Q: A tryptophan sits in a loop near the end of our target, bacterial ferredoxin–NADP(+) reductase, offering a broad aromatic face in a site full of charged residues. The binder is an 81-residue helical miniprotein.

Target: MPDQAGSKMNIADERFYRAQITQRIDFAPDLWMFRIRSGGEFKFVPGQYATLGVEGNGKRVERPYSIASSPSEDEVEFFFELVPEGALTPLLHKMQPGDQLLMRKVPKGKFSLDLQNGRTNHLLISTVTGVAPFVSFVRTLAKEWKEGRFDGTHRLFLLNGASRPWEFGYLQELNQFDKELPWFKYVPTVSRPWDHEDWPGEIGRADDILRKYADHWELDASNTIAYICGHPEMIEHSKAILKRRGFTDTGSVKEEVYWIPAK

Starting binder: MTKEEKFERMVELFIILKLFGDKLSNEEINDIILELLELFTDLVFDGIDHREVNKILEKRLKERGVDVDVAKSFTDWVRGI

This is the structural model for those sequences.
């Protein structure tokens, strides 16, 4: 006997791809990525988000997720943090390669890398899943660099905060990019260093190390655009620091808020 | 849309959810939440501090007799991320 969920599944909503998960990697029990095949054309700009969802029992839940892959990749990649009481991530967390989810056909968002501003330094500040758009930036420019279409005149500097050393999603990849790409620097920082393994890197939240690295890299408002993605509290603190350092012109600071409960 | 039109649309959507949410289908609620998230992001991209967006929305909602903690609402809605 069909129910309302079965009936709605037979009436296709043309706003969606029924996309297939092709790969899953778990970075920690509560952190994972999906690669998905959309099943149709999906064009986006690095920094945009896509809307993902699950449908069942007459209900549909959809939420936006920043795209971690570059537009040149054949599949679309997303980075997730489990919110145990949430409406969507617990459902996604149970899914495996071969499963289908909904993805809206039109990506959205305007949080993008600005190479036309006249400033050549790009300071990227993130917490946990807020790293996703910055992975897309770096992968995109890395491919263009290796293929000779990007000459490295723009430099990217990524400050990436996590609570614990194992709570980075892209640590190995970003460290490798730092080694390979003369125009990219990556600084992971851990805010909860006590009673965990010896962490050899920075200690503090991303905003705690902001002044130190801005000074070290000689970044100021005349030569730098700042991009902040993650928790509203981190954004608030980072913007205050940048404002005191002269980042006051329109377009000198970009932000994208992730409304996620603080840990 | 202008900044003013975005604010007024968001106020309208919050009022619909607050006063009539029990009468909306799941699909209608889902679509409203997605539109609110998009409009919020657009306003912030237009250069308005995210706290100021919240303050303006709360003020306008209160003027229409509706108390909403806007930041908490967004947090509650995207908890499924």
């Amino acid at each position: 006997m069909p129910d309302q969920a079965g009936s709605k599944m037979n009436i296709a909503d043309e706003r969606f791809y029924r996309a297939q998960i092709t790969q899953r990697i778990d970075f920690a029990p509560d952190l994972w990525m999906f690669r998905i095949r959309s099943g149709g054309e999906f064009k986006f700009v690095p920094g945009q988000y896509a809307t993902l969802g699950v449908e069942g029992n007459g209900k549909r839940v959809e939420r936006p997720y920043s795209i971690a892959s570059s537009p040149s990749e054949d599949e679309v990649e997303f980075f997730f943090e489990l919110v145990p009481e949430g409406a969507l991530t617990p459902l996604l967390h149970k899914m495996q390669p071969g499963d289908q989810l909904l993805m809206r056909k039109v990506p959205k968002g305007k949080f993008s890398l600005d190479l036309q501003n006249g400033r050549t330094n790009h300071l990227l500040i993130s917490t946990v899943t807020g790293v996703a758009p910055f992975v897309s930036f770096v992968r995109t420019l890395a491919k263009e660099w290796k293929e000779g279409r990007f000459d490295g005149t723009h430099r990217l500097f990524l400050l990436n905060g996590a609570s614990r050393p194992w709570e980075f999603g892209y640590l190995q990849e970003l460290n490798q990019f730092d080694k390979e790409l003369p125009w990219f620097k990556y600084v992971p920082t851990v805010s909860r260093p006590w009673d965990h393994e010896d962490w050899p890197g920075e200690i503090g939240r991303a905003d705690d190390i902001l002044r130190k690295y801005a000074d070290h890299w000689e970044l100021d408002a005349s030569n730098t655009i700042a991009y902040i993605c993650g928790h509203p509290e981190m954004i608030e603190h980072s913007k205050a620091i940048l404002k005191r350092r002269g980042f006051t012109d329109t377009g000198s600071v970009k932000e994208e808020v992730y409304w996620i409960p603080a840990k | 849309m202008t900044k003013e039109e975005k604010f007024e649309r968001m106020v309208e959507l919050f009022i619909i959810l607050k006063l009539f949410g029990d009468k909306l289908s799941n699909e209608e609620i889902n679509d409203i939440i997605l539109e609110l998230l998009e409009l919020f992001t657009d306003l912030v991209f237009d250069g308005i501090d995210h706290r100021e967006v919240n303050k303006i929305l709360e003020k306008r909602l209160k003027e229409r007799g509706v108390d909403v903690d806007v930041a908490k609402s967004f947090t509650d809605w995207v908890r499924g991320i």

How are substitutions judged?

A: All structures and binding effects here are computed, with no experimental measurement behind them. Each round alters the template, the best binder so far, and is compared with it.

Q: What does F40R do in helix 2?

A: Predicted binding is weaker. Phe40 lies against the target's Val257 and Trp259, whereas arginine meets Ile260, and the binder's Ala71 and Phe74 also lose Trp259. A charge probably disrupts this hydrophobic cluster, and Phe40 stays.

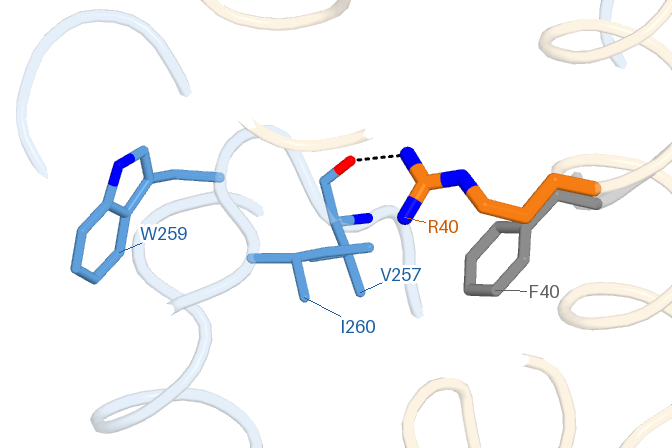
F40R, with the old side chain gray, the new one orange, and target Val257, Trp259 and Ile260 blue. In every panel, a dashed line is a polar contact in that particular model; the text follows the consensus of the predictions, so the two can differ.

Q: And D31Q with D42M, in the same helix?

A: The pair comes out far behind in the prediction, with no reliable placement on the target. Asp31 forms salt bridges with target Arg15, Arg60 and Arg104, which neutral glutamine cannot do, while Asp42 only grazes target Lys110. Either substitution could be responsible, and neither is kept.

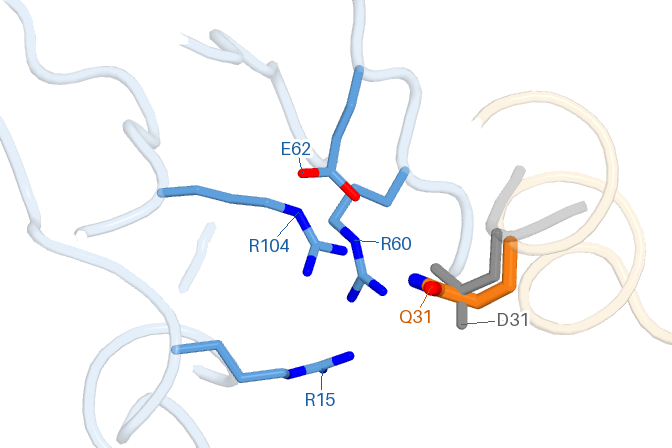
D31Q among target Arg15, Arg60, Glu62 and Arg104.

Q: What about R51Q in helix 3?

A: Predicted affinity increases, making this the template. Glutamine trades a salt bridge to target Glu236 for a hydrogen bond. The neighboring binder His50 gains packing against target Ile235 and a hydrogen bond to Glu255, so the shorter side chain may let it settle in.

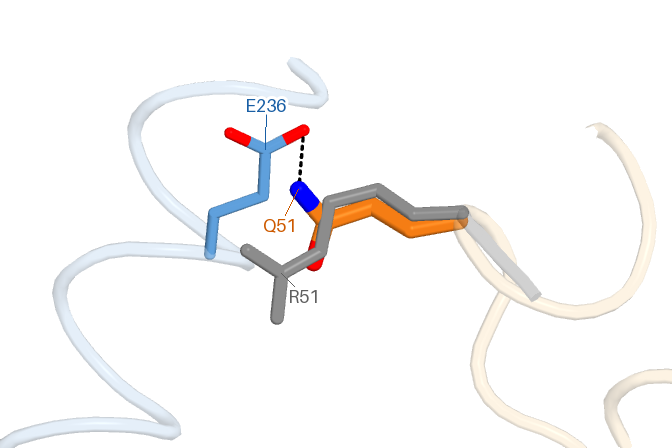
R51Q beside target Glu236.

Q: How do E27D in helix 2 and F74Y in helix 4 fare?

A: Predicted binding is about the same, so the template stands. Asp27 keeps the salt bridge to target Arg60 and adds a hydrogen bond to its backbone. Tyr74 rests on target Trp259, as phenylalanine does. Both preserve the original chemistry.

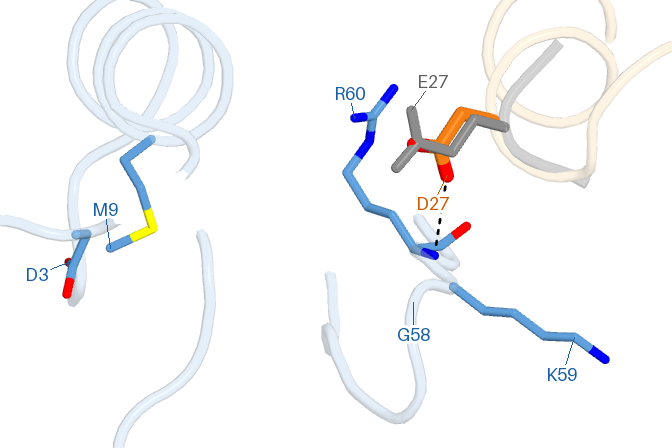
E27D near target Gly58, Lys59 and Arg60.

Q: What of L37H in helix 2 with D49S in the following loop?

A: This is a better predicted binder, and both are carried forward. His37 retains leucine's contact with target Pro64 and adds Tyr49. Ser49 gives up a salt bridge to target Lys239 but removes a negative charge near Glu255. Ring packing, reduced repulsion or both could explain the gain.

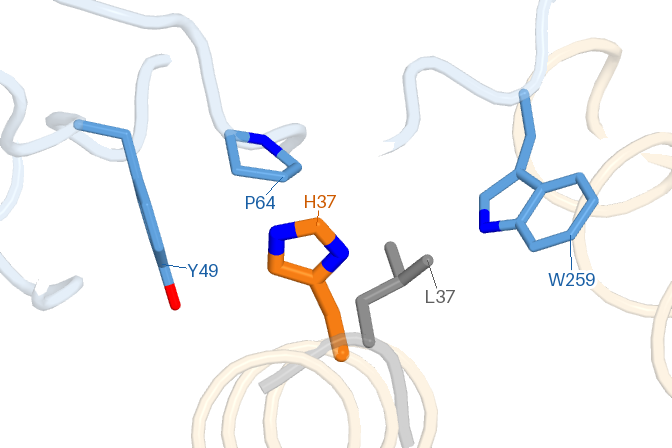
L37H with target Tyr49, Pro64 and Trp259.

Q: Does V44Y, late in helix 2, matter?

A: Predicted affinity is essentially unchanged, and valine stays. Tyrosine still touches target Glu255 and adds a hydrogen bond to its backbone. The binder shifts, however, and its Asn30 loses a hydrogen bond to the backbone of target Glu62, so gains and losses may cancel.

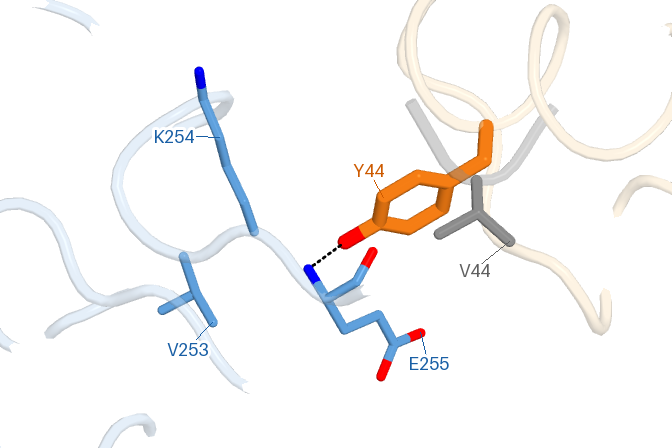
V44Y alongside target Val253, Lys254 and Glu255.

Q: What happens with E27I and S49V?

A: Together they are expected to hurt, and both are dropped. Ile27 still leans on target Arg60 but cannot form the salt bridge. Val49, like serine, scarcely reaches target Lys239 or Glu255. This round cannot separate their effects.

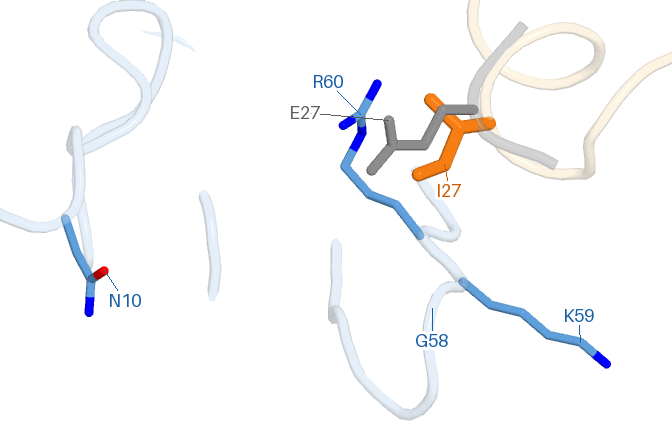
E27I near target Asn10, Gly58, Lys59 and Arg60.

Q: And E38H with D42P, both in helix 2?

A: Predicted binding is much weaker, with no dependable bound arrangement, so the template holds. The pair removes Glu38, which forms a salt bridge with target Lys108, and puts proline in a helix it may distort. Losing Asp42 could also matter in itself.

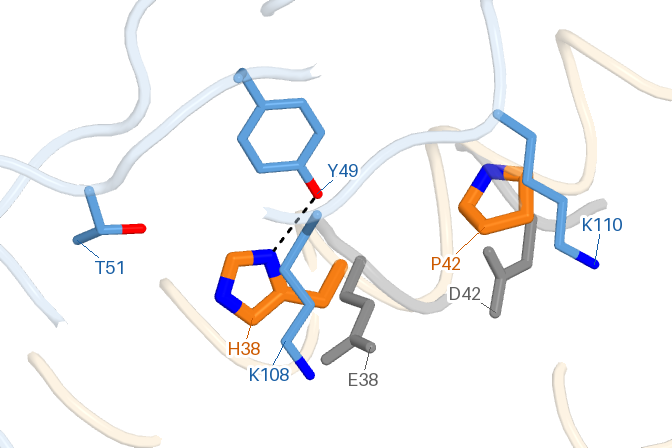
E38H and D42P with target Tyr49, Thr51, Lys108 and Lys110.

Q: Suppose E27I comes with I16F, in helix 1?

A: The prediction is about level, and neither is adopted. Position 16 has no consistent target contact either way, and Ile27 again touches target Arg60 without a salt bridge. That bridge seems dispensable, which points toward S49V in the earlier pairing, unless Phe16 compensates here.

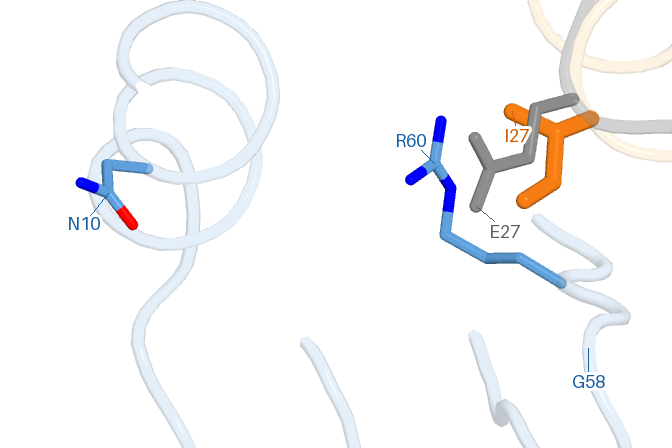
E27I beside target Asn10, Gly58 and Arg60.

Q: What does V78E do in helix 4?

A: Predicted affinity decreases, so valine remains. Val78 nestles against target Val83 and Trp259. Glutamate instead forms a salt bridge with target Arg63 and a backbone hydrogen bond with Ala87, while binder His37, Ala71 and Arg79 lose packing contacts. The polar gains apparently fail to repay the lost packing.

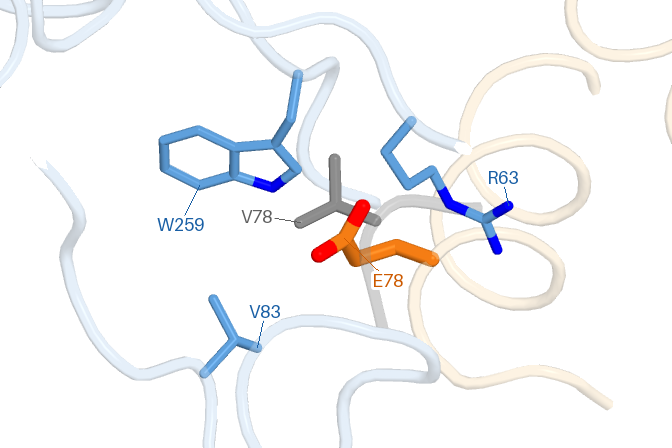
V78E among target Arg63, Val83 and Trp259.

Q: How about E38K with H50Q?

A: This is a far poorer predicted binder, with no trustworthy pose, and it is discarded. Lys38 reverses the charge facing target Lys108. Gln50 removes a ring that fits against target Pro232, Ile235 and Val257 while hydrogen bonding to Glu236 and Glu255. Either change could be costly.

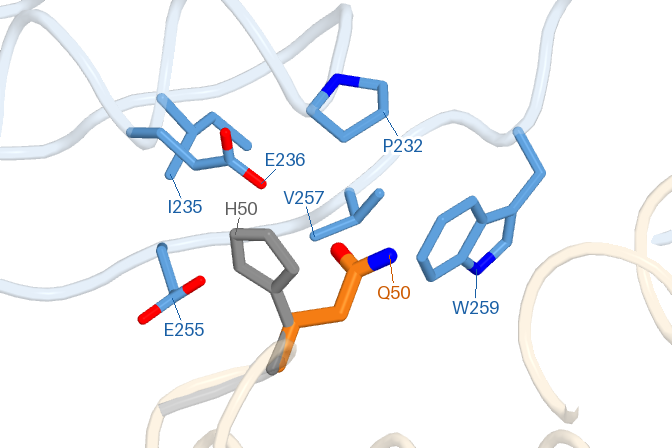
H50Q, overlaid on the template's pose, with target Pro232, Ile235, Glu236, Glu255, Val257 and Trp259.

Q: And F45G, near the end of helix 2?

A: It comes out ahead in the prediction and becomes the template. Phe45 lies against target Lys110, which glycine hardly reaches. With the ring gone, binder Asp46 forms a salt bridge with that lysine, Asp42 presses against it, and Thr41 meets target Tyr49. The ring may have obstructed better partners.

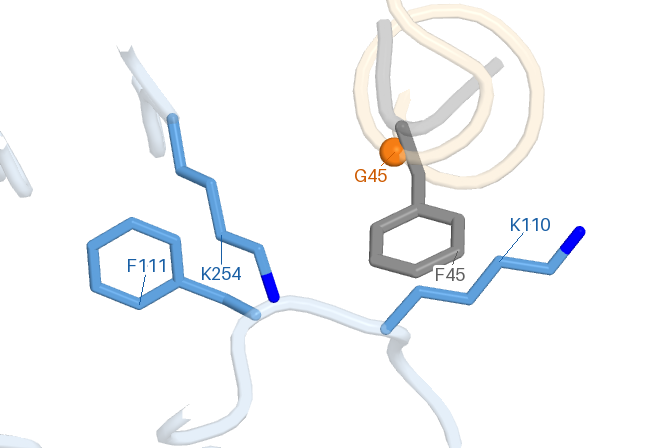
F45G near target Lys110, Phe111 and Lys254.

Q: What comes of D31E with V44A?

A: Predicted binding is stronger, and both enter the template. The longer Glu31 keeps the salt bridges to target Arg15, Arg60 and Arg104, while Ala44 largely withdraws from target Glu255. Binder Asn30 gains contact with target Val61, and binder Ile33 and Leu34 with target Arg63. Helix 2 may sit more snugly, though neither substitution can take sole credit.

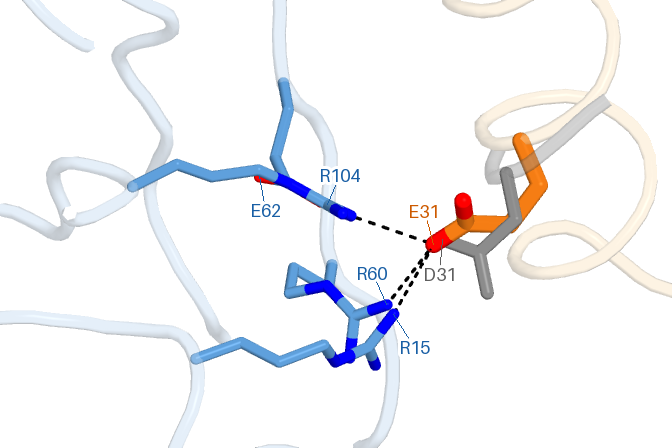
D31E among target Arg15, Arg60, Glu62 and Arg104.

Q: What about F40I with F74W?

A: The pair falls behind in the prediction and is set aside. Ile40 nearly loses phenylalanine's contact with target Trp259, while Trp74 maintains its own. Together with F40R, this suggests a need for the ring at position 40, although the bulkier Trp74 may contribute.

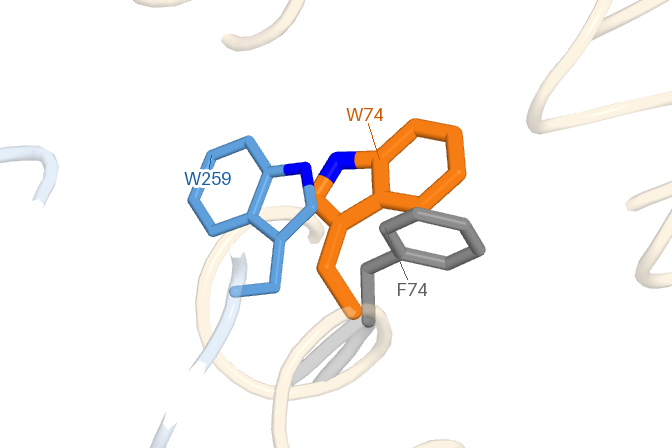
F74W beside target Trp259.

Q: How does T41M fare in helix 2?

A: It is a poorer predicted binder, so threonine stays. Methionine keeps the contact with target Tyr49 and reaches Glu256, but binder Asn30, Ile33 and Leu34 lose their packing against target Val61 and Arg63. The longer side chain may nudge the helix away.

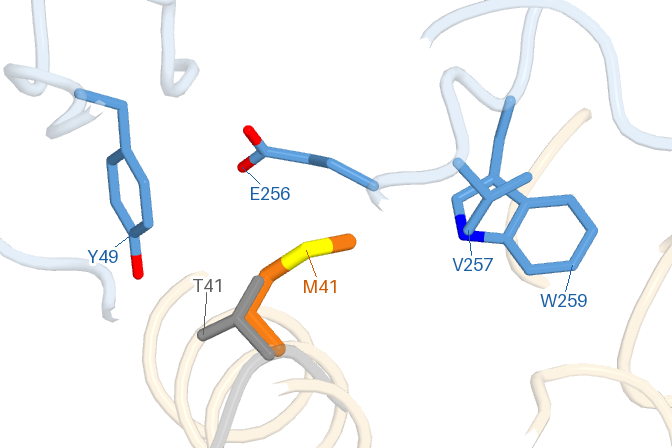
T41M with target Tyr49, Glu256, Val257 and Trp259.

Q: And D42A on its own?

A: Predicted affinity decreases sharply, and Asp42 is retained. Aspartate only brushes target Lys110, and alanine has no lasting contact, so direct contacts do not explain a loss this large. Longer-range charge attraction is one possibility. Losing Asp42 might also account for the earlier pairs containing D42M and D42P.

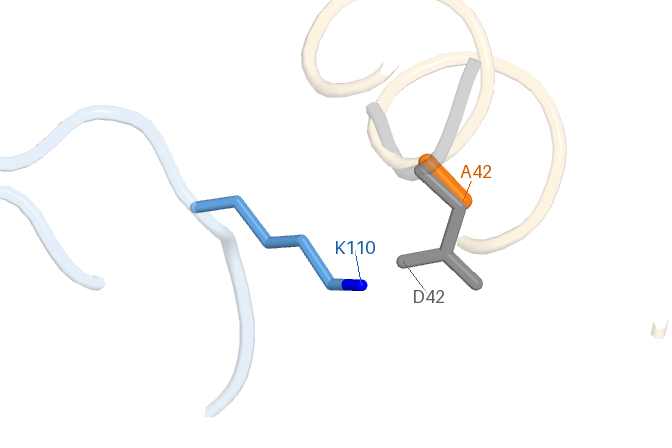
D42A near target Lys110.

Q: What does T41H do?

A: It is expected to hurt, leaving the template unchanged. Histidine leaves target Tyr49 for Glu256 and Val257, hydrogen bonding to the glutamate. As with methionine, packing against target Val61 and Arg63 is lost, again suggesting that bulk here unseats the helix.

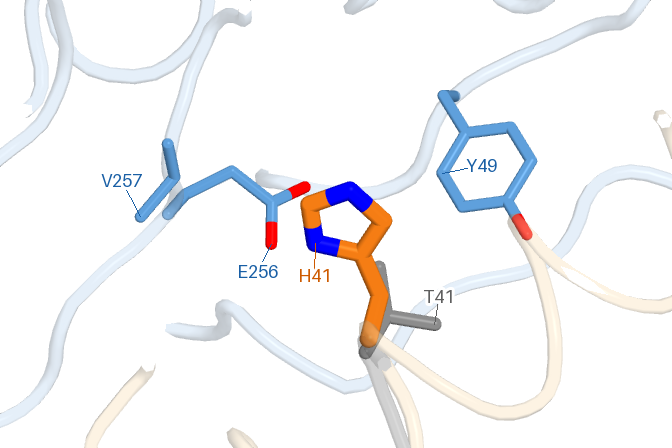
T41H with target Tyr49, Glu256 and Val257.

Q: Which design is best overall?

A: The one carrying D31E, L37H, V44A, F45G, D49S and R51Q. Its predicted binding is far stronger than the starting binder's, and its interface is modelled with confidence.

Final binder: MTKEEKFERMVELFIILKLFGDKLSNEEINEIILELHELFTDLAGDGISHQEVNKILEKRLKERGVDVDVAKSFTDWVRGI

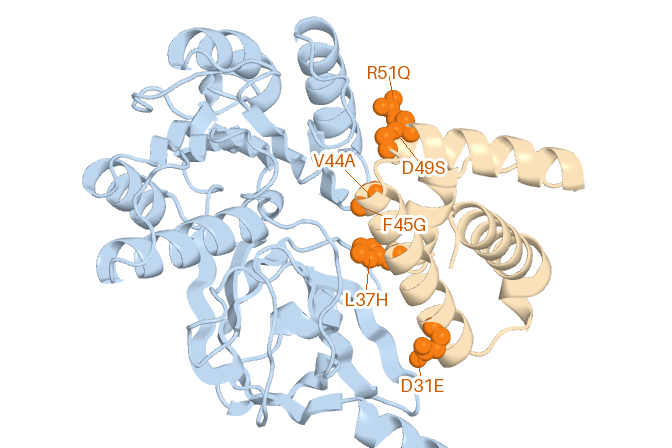
The final complex, with the target pale blue, the binder pale orange, and side chains that differ from the start as orange spheres.

Q: So what does this target want from a binder?

A: The predictions favor acidic side chains along helix 2: Glu31 facing target Arg15, Arg60 and Arg104, Glu38 facing Lys108, and Asp42 and Asp46 near Lys110. Of these, only Asp42 is tested alone.

They also favor rings against the target's nonpolar patches: binder Phe40 and Phe74 on Trp259, His37 on Tyr49 and Pro64, and His50 by Pro232 and Val257, where it can also hydrogen bond to glutamates. Small side chains suit binder positions 41 and 45, and the favored design has neutral polar ones at 49 and 51. Positions 27 and 44 appear more tolerant.

The predictions argue against removing Asp42, replacing the ring at 40, enlarging Thr41, putting an acid at 78, or changing Glu38 and His50 together. An added salt bridge or hydrogen bond is not expected to be enough when it costs packing elsewhere.